The starting design is an antibody Fv that sits against helices, loops and the C-terminal tail of a DUF6398 domain-containing protein from Planctomycetota, mostly through its heavy chain. All structures and outcomes here are computed rather than measured, and real binding may differ.

Target: MNATTPEFETDCRLHLDRFFAAHPDATMEKRAHKALRLLRASEKPIKGKAEGWAAGIVYAVGTYDRPPVGVPNVLNSEFEKLMGVSMGTARNRAAAVREFMTL

Starting design: VH: EVQLVQSGAEVKKPGSSVKVSCKASGGKFQEYSASWVRQAPGQGLEWMGGIIMIFEKNNYAQKFQGRVTITADESTSTAYMELSSLRSEDTAVYYCARVLYGGRESVRSWGQGTLVTVSS VL: NFMLTQPHSVSESPGKTVTISCTRSSGNIGKISFYWYQQRPGSAPTTVIYRKDKRPSGVPDRFSGSIDSSSNSASLTISGLKTEDEADYYCQSFNSRDNRVVFGGGTKLTVL

The two are predicted to dock like this:
């Protein structure tokens, strides 16, 4: 699925909403949805499944300016189960998401 | 196409503060971040800090923590840097360096620089 | 924390090719984006390479960027050197721990 389609954005938002329902954090949620808008605004195709990109967004936002040891207050195994992807996939996608958030 | 214009040169006394502005104009763009980088005479580039717009959060170099404040006004597309407790080693050209997305690329654009001279 | 080390100066003749290195002192260079800036005397810097190897619009294709994981370094290569390429060149990356910006010390390129 191409990252520029409405279906991709809707699917990503669904996965973000699922995560924040389980782990409420209004600030992190606001930042995650802003990151999704930037990802959608990219004119370059972003390939891969919505759940991988949603996990990457949560990881990037959650670990900004912190040691990259996992999403704060969430066990890595719980994160993998909830998002449906490995931590390796989440970190890989997060690296790409961080390119839209550089100083 | 997008241009960054900084406020003019300033001469300051030790112990005072300076606030430099950086206005972006031209074309349509989304702003990711604004950074401030200084260059003392004959020296290299030194990052002072910046703000990432989507986080509304500052990140400052350790050396300047407590002396620098970086803000942005999205309504005027203007970023600001204020440096307090000035001393002679703060004499430098101060650049704004902003990451702007205006289509196919997000690239750091640089302002013309603002000379700040600190002398007694 | 880490440092980005550049040679203090390099020189080469017009029409030739020069490579300016930027070596990361610790950690894996392949995981971090790199940027290159050109600063001509008396002027503000301009971006010549972003995200390791990409050129902004208006930058000639004789400028190229690369990463060498085995030497833990990034390189700026300028082919077909012109006298207007004489400038200071800075590499830049990020501290992955806190996303703070790190600049290399700069390289003075002389075109003789």
């Amino acid at each position: 699925m191409n990252a520029t389609t409405p279906e991709f954005e809707t699917d990503c938002r669904l996965h973000l909403d699922r995560f924040f329902a389980a782990h409420p954090d209004a600030t992190m949620e606001k930042r995650a949805h802003k990151a999704l808008r930037l990802l959608r605004a990219s004119e370059k195709p972003i390939k891969g499944k919505a759940e991988g990109w949603a996990a990457g967004i949560v990881y990037a936002v959650g670990t900004y300016d912190r040691p990259p040891v996992g999403v704060p207050n969430v066990l890595n195994s719980e994160f993998e189960k909830l998002m449906g992807v490995s931590m390796g996939t989440a970190r890989n996608r997060a690296a790409a998401v961080r390119e839209f958030m550089t100083l | 196409e997008v241009q960054l214009v900084q406020s003019g040169a300033e001469v300051k006394k030790p112990g005072s503060s300076v606030k430099v502005s950086c206005k972006a104009s031209g074309g349509k763009f989304q702003e990711y971040s604004a950074s401030w980088v200084r260059q003392a005479p004959g020296q290299g580039l030194e990052w002072m800090g910046g703000i990432i717009m989507i986080f509304e959060k500052n990140n400052y170099a350790q050396k300047f923590q407590g002396r620098v404040t970086i803000t942005a006004d999205e309504s005027t597309s203007t970023a600001y840097m204020e440096l307090s407790s000035l001393r002679s080693e703060d004499t430098a050209v101060y650049y704004c360096a902003r990451v702007l997305y205006g289509g196919r690329e997000s690239v750091r654009s640089w302002g013309q620089g603002t000379l700040v001279t600190v002398s007694s | 924390n880490f440092m980005l080390t550049q040679p203090h100066s390099v020189s080469e003749s017009p029409g030739k090719t020069v490579t300016i290195s930027c070596t990361r002192s610790s950690g894996n260079i392949g995981k971090i984006s790199f940027y290159w800036y050109q600063q001509r005397p008396g002027s503000a810097p301009t971006t010549v390479i972003y995200r390791k190897d990409k050129r902004p619009s208006g930058v000639p294709d004789r400028f190229s960027g690369s990463i060498d994981s085995s030497s833990n370094s990034a390189s700026l290569t300028i082919s077909g050197l012109k006298t207007e390429d004489e400038a200071d060149y800075y590499c830049q990356s990020f501290n992955s721990r806190d996303n703070r910006v790190v600049f290399g010390g700069g390289t003075k390129l002389t075109v003789l």

Numbering is sequential along each chain. Heavy I52, I54 and F55 of CDR-H2 surround target M101, flanked by salt bridges from heavy E56 and K57. Heavy S33 and R108 hydrogen-bond to the backbone of the target's tail, T102 and L103. Each variant is made from the best design so far, the template, and compared with it.

Heavy I54F/F55Q/Y101N changes I54, which lies against target K34, A35 and M101; F55, against target R31, V61, Y64 and M101; and Y101, hydrogen-bonded to the target backbone at A41 and E43. For binding, the combination is predicted to be highly detrimental. No reliable pose emerges. Polar glutamine may suit the greasy site around heavy 55 poorly, but its effect is not isolated.

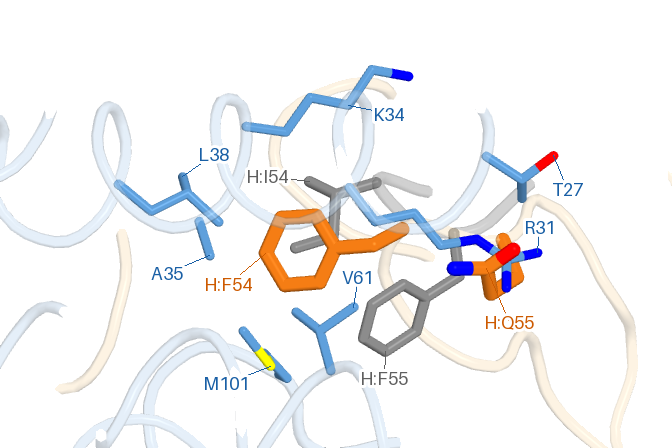
Heavy I54F/F55Q laid onto the template's pose, with old side chains gray, new ones orange, and target T27, R31, K34, A35, L38, V61 and M101 blue. Here and below, any dashes link polar atoms that lie close in one sampled model; the text follows the consensus of the predictions, so the two can differ.

Heavy K28I/F55L replaces that same phenylalanine and a lysine with no lasting contact. With these mutations, binding is expected to improve, and the variant becomes the template. Leucine keeps the position's backbone hydrogen bond to target R31 and its packing against R31 and Y64, while heavy K57 and light N99 gain contacts with target Y64. A smaller hydrophobe may let its neighbours settle closer.

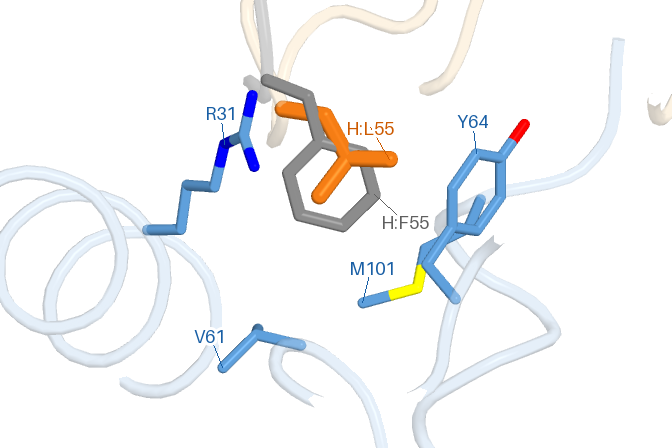
Heavy F55L with target R31, V61, Y64 and M101.

Heavy Y32W enlarges a ring resting on target E99 and F100. Predicted affinity is essentially unaltered, so the template stays. Tryptophan touches only target F100, and heavy N59 and light N99 lose contacts; the extra bulk seems to buy nothing.

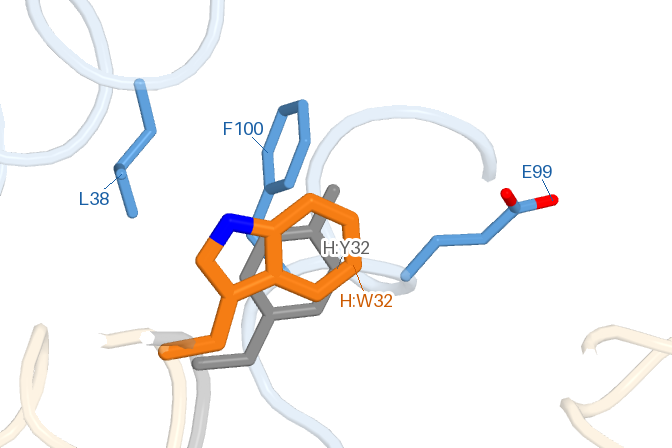
Heavy Y32W with target L38, E99 and F100.

Heavy I54F/G103K changes an isoleucine among target K34, A35, L38, F100 and M101, and a glycine without a stable partner. The variant is predicted to outperform the template and replaces it. Phenylalanine meets the same residues, perhaps filling the space better, and lysine forms a salt bridge with target E43. Either could account for the gain.

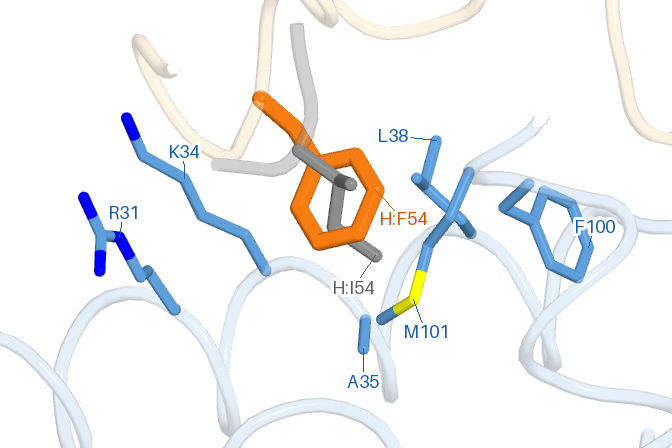
Heavy I54F with target R31, K34, A35, L38, F100 and M101.

Heavy L55K/G102H alters the leucine against target R31, Y64 and M101, and a glycine whose backbone hydrogen-bonds to that of target E43. The pair is modelled as strongly affinity-reducing and is dropped. The binder cannot be placed with confidence. A positive charge beside target R31 is one plausible cause, and crowding at heavy 102 another.

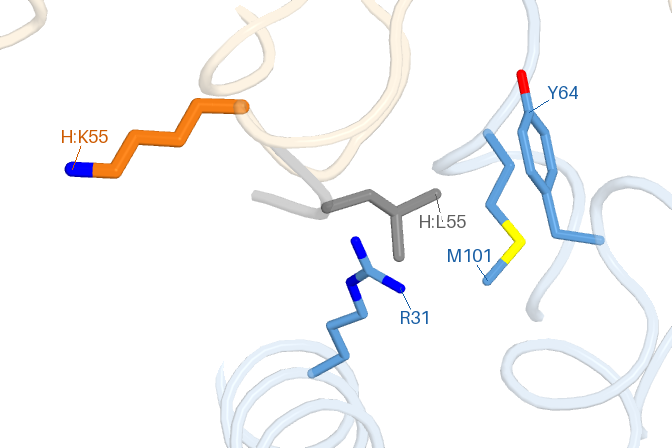
Heavy L55K laid onto the template's pose, with target R31, Y64 and M101.

Heavy G102N/R108I changes that glycine and the arginine holding the backbone of target L103. The predicted effect on binding is severely detrimental, and the template stands. Neither new residue keeps a stable contact, and heavy K57 comes near the like-charged target R31. Losing the hydrogen bonds probably loosens CDR-H3.

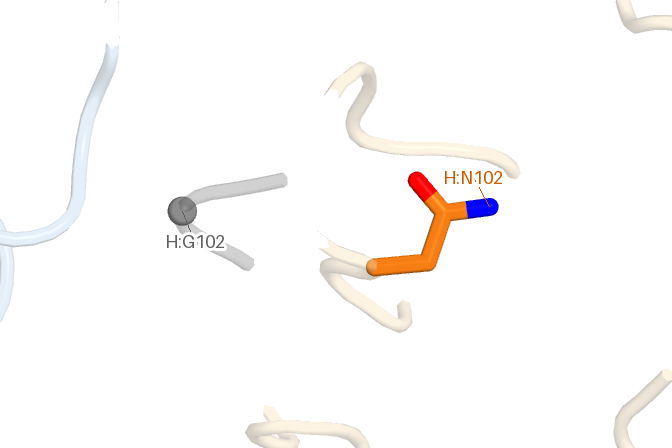
Heavy G102N, with the template laid onto the variant's pose and no target residue near enough to draw.

Heavy S33F/K103Q replaces the serine against target T102 and L103 and the lysine paired with target E43. If both are introduced, binding is expected to be greatly impaired, so neither is kept. There is no dependable pose to inspect, but phenylalanine lacks serine's hydroxyl and may crowd the tail, while glutamine cannot form a salt bridge.

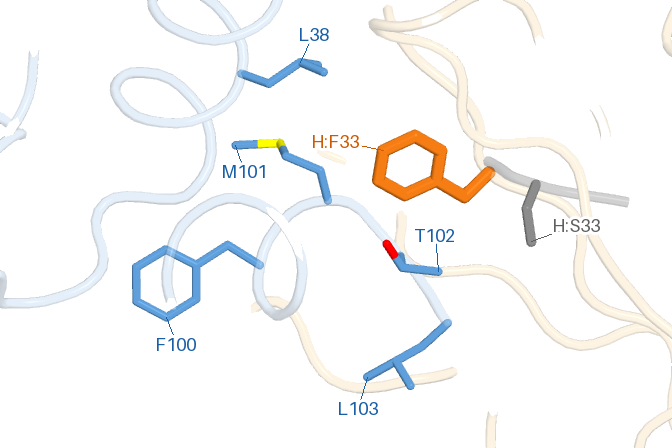
Heavy S33F with target L38, F100, M101, T102 and L103.

Heavy S35W/G102H with light N99A changes a serine grazing target L103, the glycine bonded to target E43, and an asparagine bonded to the backbone of target Y64. Predicted affinity is compromised, and the variant is set aside. Tryptophan gains packing and a hydrogen bond at target L103, but histidine and alanine lose their predecessors' hydrogen bonds, and heavy E56 parts from target K34. These losses may outweigh the gains.

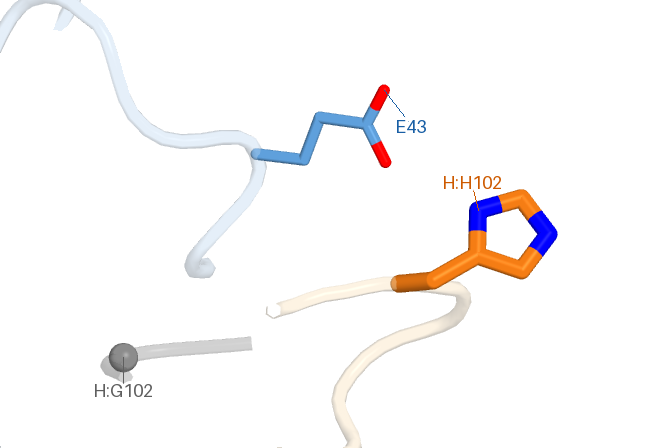
Heavy G102H near target E43, with the template laid onto the variant's pose.

Heavy Y101Q removes a ring that, in this template, lies against target E99, F100 and T102 and hydrogen-bonds to the T102 backbone. The variant surpasses the template in predicted binding and takes its place. Glutamine makes no persistent contact, so the contacts do not explain the gain. A residue that touches the target is not necessarily helping.

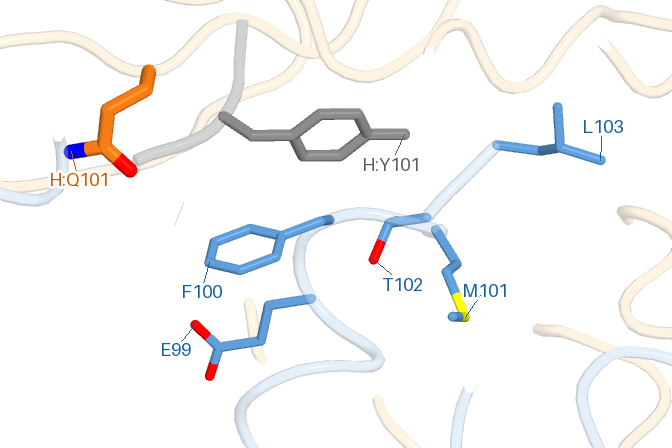
Heavy Y101Q with target E99, F100, M101, T102 and L103.

Heavy Y32M/N59D with light Y35R changes residues touching target F100, L103 and, faintly, T102, respectively. The prediction classes this as strongly affinity-reducing, and it is discarded. Methionine and arginine keep the old contacts and aspartate hydrogen-bonds to target Y64, but heavy 59, heavy W47 and light F94 all lose packing against the tail. The new charges may disturb how the tail is seated.

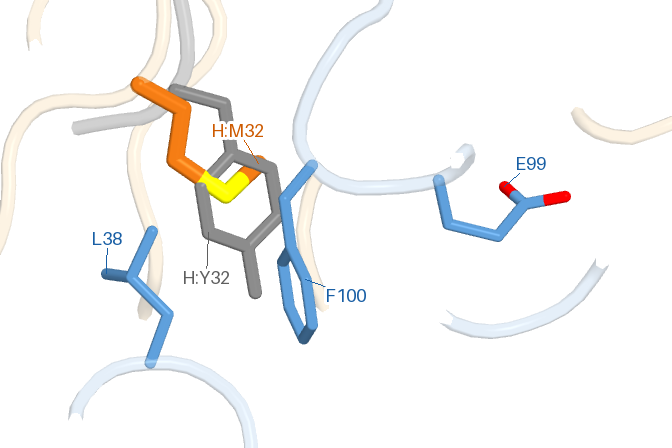
Heavy Y32M with target L38, E99 and F100.

Heavy S35Y/I52W/L55M changes the serine near target L103, the isoleucine spanning target Y64, M101 and L103, and the leucine beside target R31. For binding, this is computed to be very detrimental, leaving the template in place. The pose shifts: tryptophan sits on the tail instead of target Y64 and M101, and heavy S33 switches its hydrogen bond from target T102 to L103. Added bulk probably pushes the tail out of register.

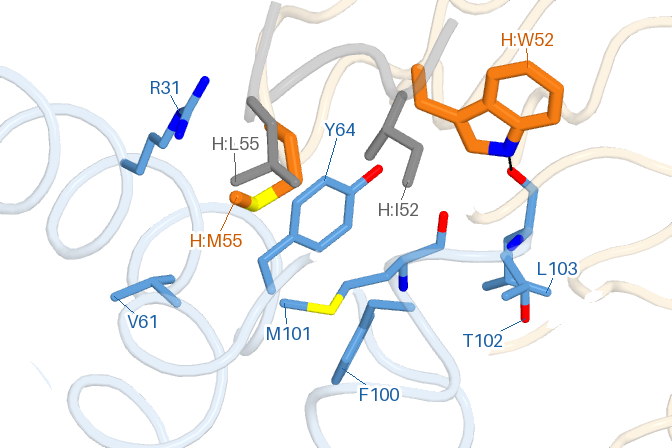
Heavy I52W/L55M with target R31, V61, Y64 and F100 through L103.

Heavy L55E/R104Y with light R51Y replaces that leucine, a heavy arginine brushing target E43, and a light arginine that pairs with target E99 while lying near target K44. If these are introduced, a large impairment of binding is predicted, so none is retained. No credible pose results. Burying a carboxylate and removing a salt bridge could both be costly.

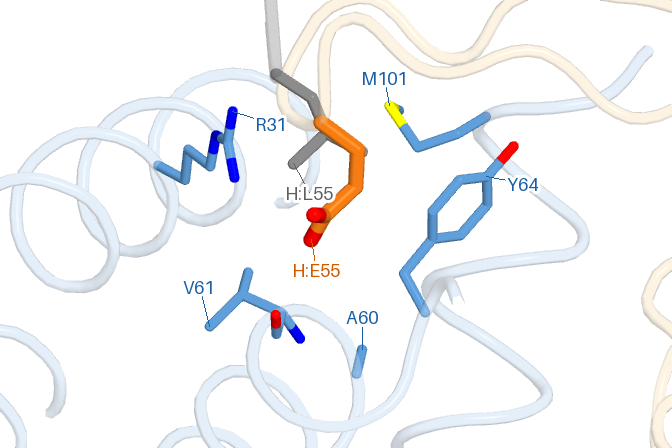
Heavy L55E with target R31, A60, V61, Y64 and M101.

Light F94L shrinks a side chain resting against target T102 and L103. Expected affinity is about the same, and the template keeps phenylalanine. Leucine has no stable contact, which suggests that this packing contributes little.

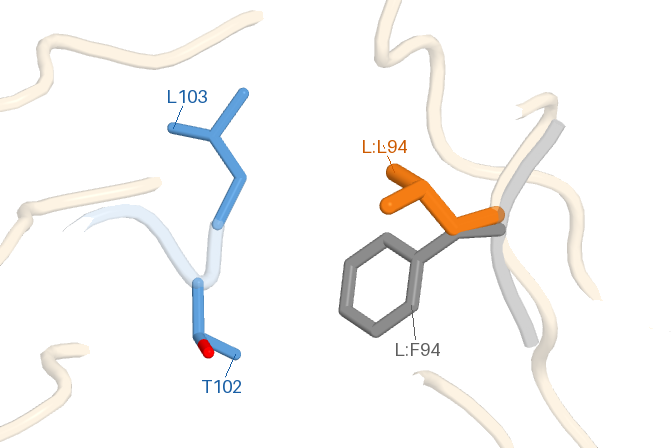
Light F94L with target T102 and L103.

Heavy F54Y/V99I adds a hydroxyl to the ring among target R31, K34, A35, L38, F100 and M101, and enlarges a valine touching target T102. The variant is predicted to underperform the template and is not adopted. Isoleucine keeps valine's contact. Tyrosine hydrogen-bonds to the backbone of target F100 but gives up packing against R31, F100 and M101, hinting that this pocket prefers a nonpolar ring.

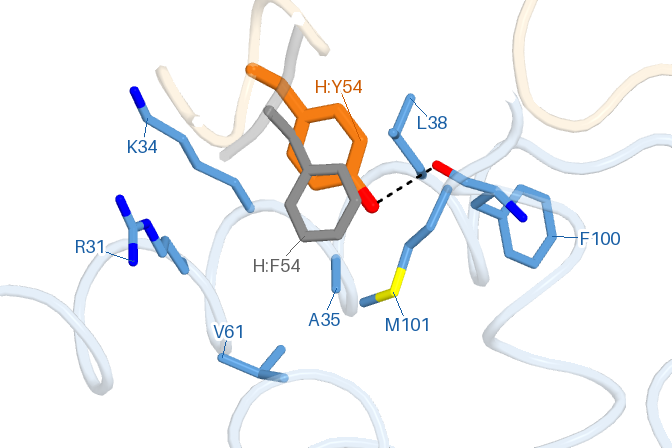
Heavy F54Y with target R31, K34, A35, L38, V61, F100 and M101.

Heavy I51W/L55E with light R97H changes an isoleucine just reaching target L103, the leucine against target R31, Y64 and M101, and an arginine bonded backbone to backbone with target R66. The set is modelled as sharply affinity-reducing and is rejected. No trustworthy pose appears. Every variant with a polar or charged residue at heavy 55 shares this fate, though each carries other mutations too.

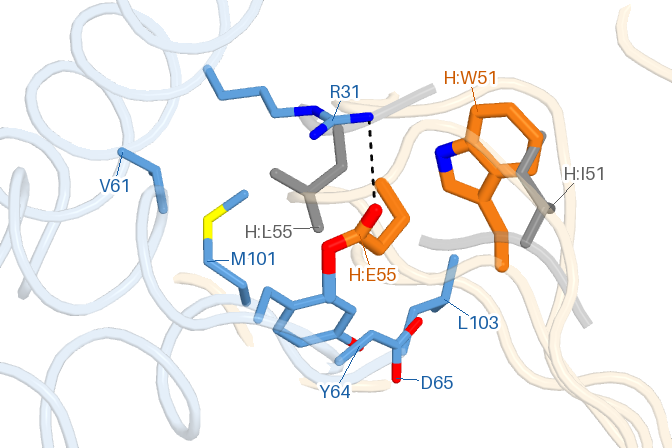
Heavy I51W/L55E with target R31, V61, Y64, D65, M101 and L103.

Heavy I52V/G102A with light I32K trims the isoleucine against target Y64, M101 and L103 and changes two residues that have no lasting contact in this template. The variant is predicted to bind better than the template and succeeds it. Valine keeps the same partners, while alanine and lysine gain none. Heavy N59 gains hydrogen bonds to target Y64 and D65, although heavy W47 and light N99 each lose a contact. The smaller valine may let CDR-H2 settle, but no single mutation can be credited.

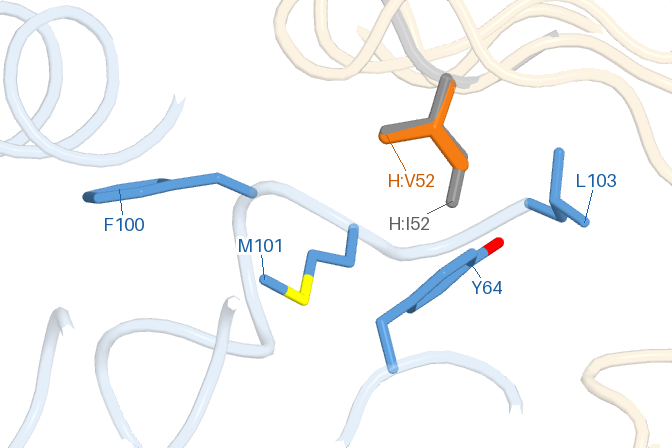
Heavy I52V with target Y64, F100, M101 and L103.

This is the best design overall, carrying heavy K28I/I52V/I54F/F55L/Y101Q/G102A/G103K and light I32K. Its interface is confidently modelled, and it is predicted to bind far better than the start.

Final design: VH: EVQLVQSGAEVKKPGSSVKVSCKASGGIFQEYSASWVRQAPGQGLEWMGGIVMFLEKNNYAQKFQGRVTITADESTSTAYMELSSLRSEDTAVYYCARVLQAKRESVRSWGQGTLVTVSS VL: NFMLTQPHSVSESPGKTVTISCTRSSGNIGKKSFYWYQQRPGSAPTTVIYRKDKRPSGVPDRFSGSIDSSSNSASLTISGLKTEDEADYYCQSFNSRDNRVVFGGGTKLTVL

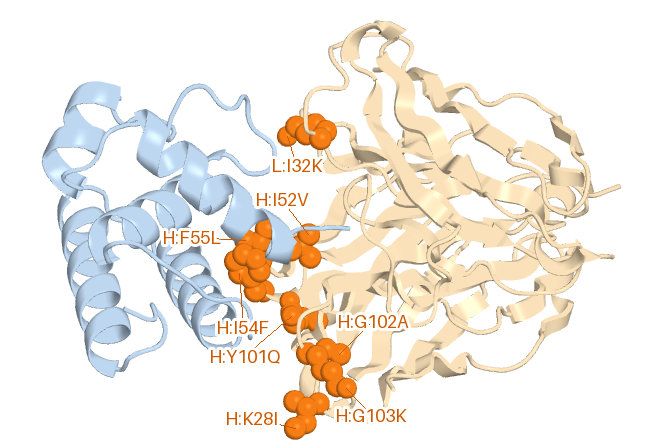
The final complex, with the target pale blue, the binder pale orange and side chains that differ from the start as orange spheres.

The predictions favor a closely fitted hydrophobic CDR-H2: a modest aliphatic residue at heavy 52, phenylalanine at heavy 54 between the target's K34 to L38 stretch and F100 and M101, and leucine at heavy 55 against target R31 and Y64. Around this core they favor polar partners, with heavy E56 facing target K34, heavy K57 and N59 and light N99 facing target Y64 and D65, and light R51 facing target E99. The target's tail appears best held by a small hydrogen-bonding residue at heavy 33 and arginine at heavy 108. Glutamine is preferred to tyrosine at heavy 101, and the ring at light 94 seems dispensable.

They disfavor polarity or charge at heavy 55, a hydroxyl at heavy 54, bulky rings at heavy 33, 35 and 52, and histidine or asparagine in place of a small residue at heavy 102. Each of these warnings is inferred from variants carrying several mutations.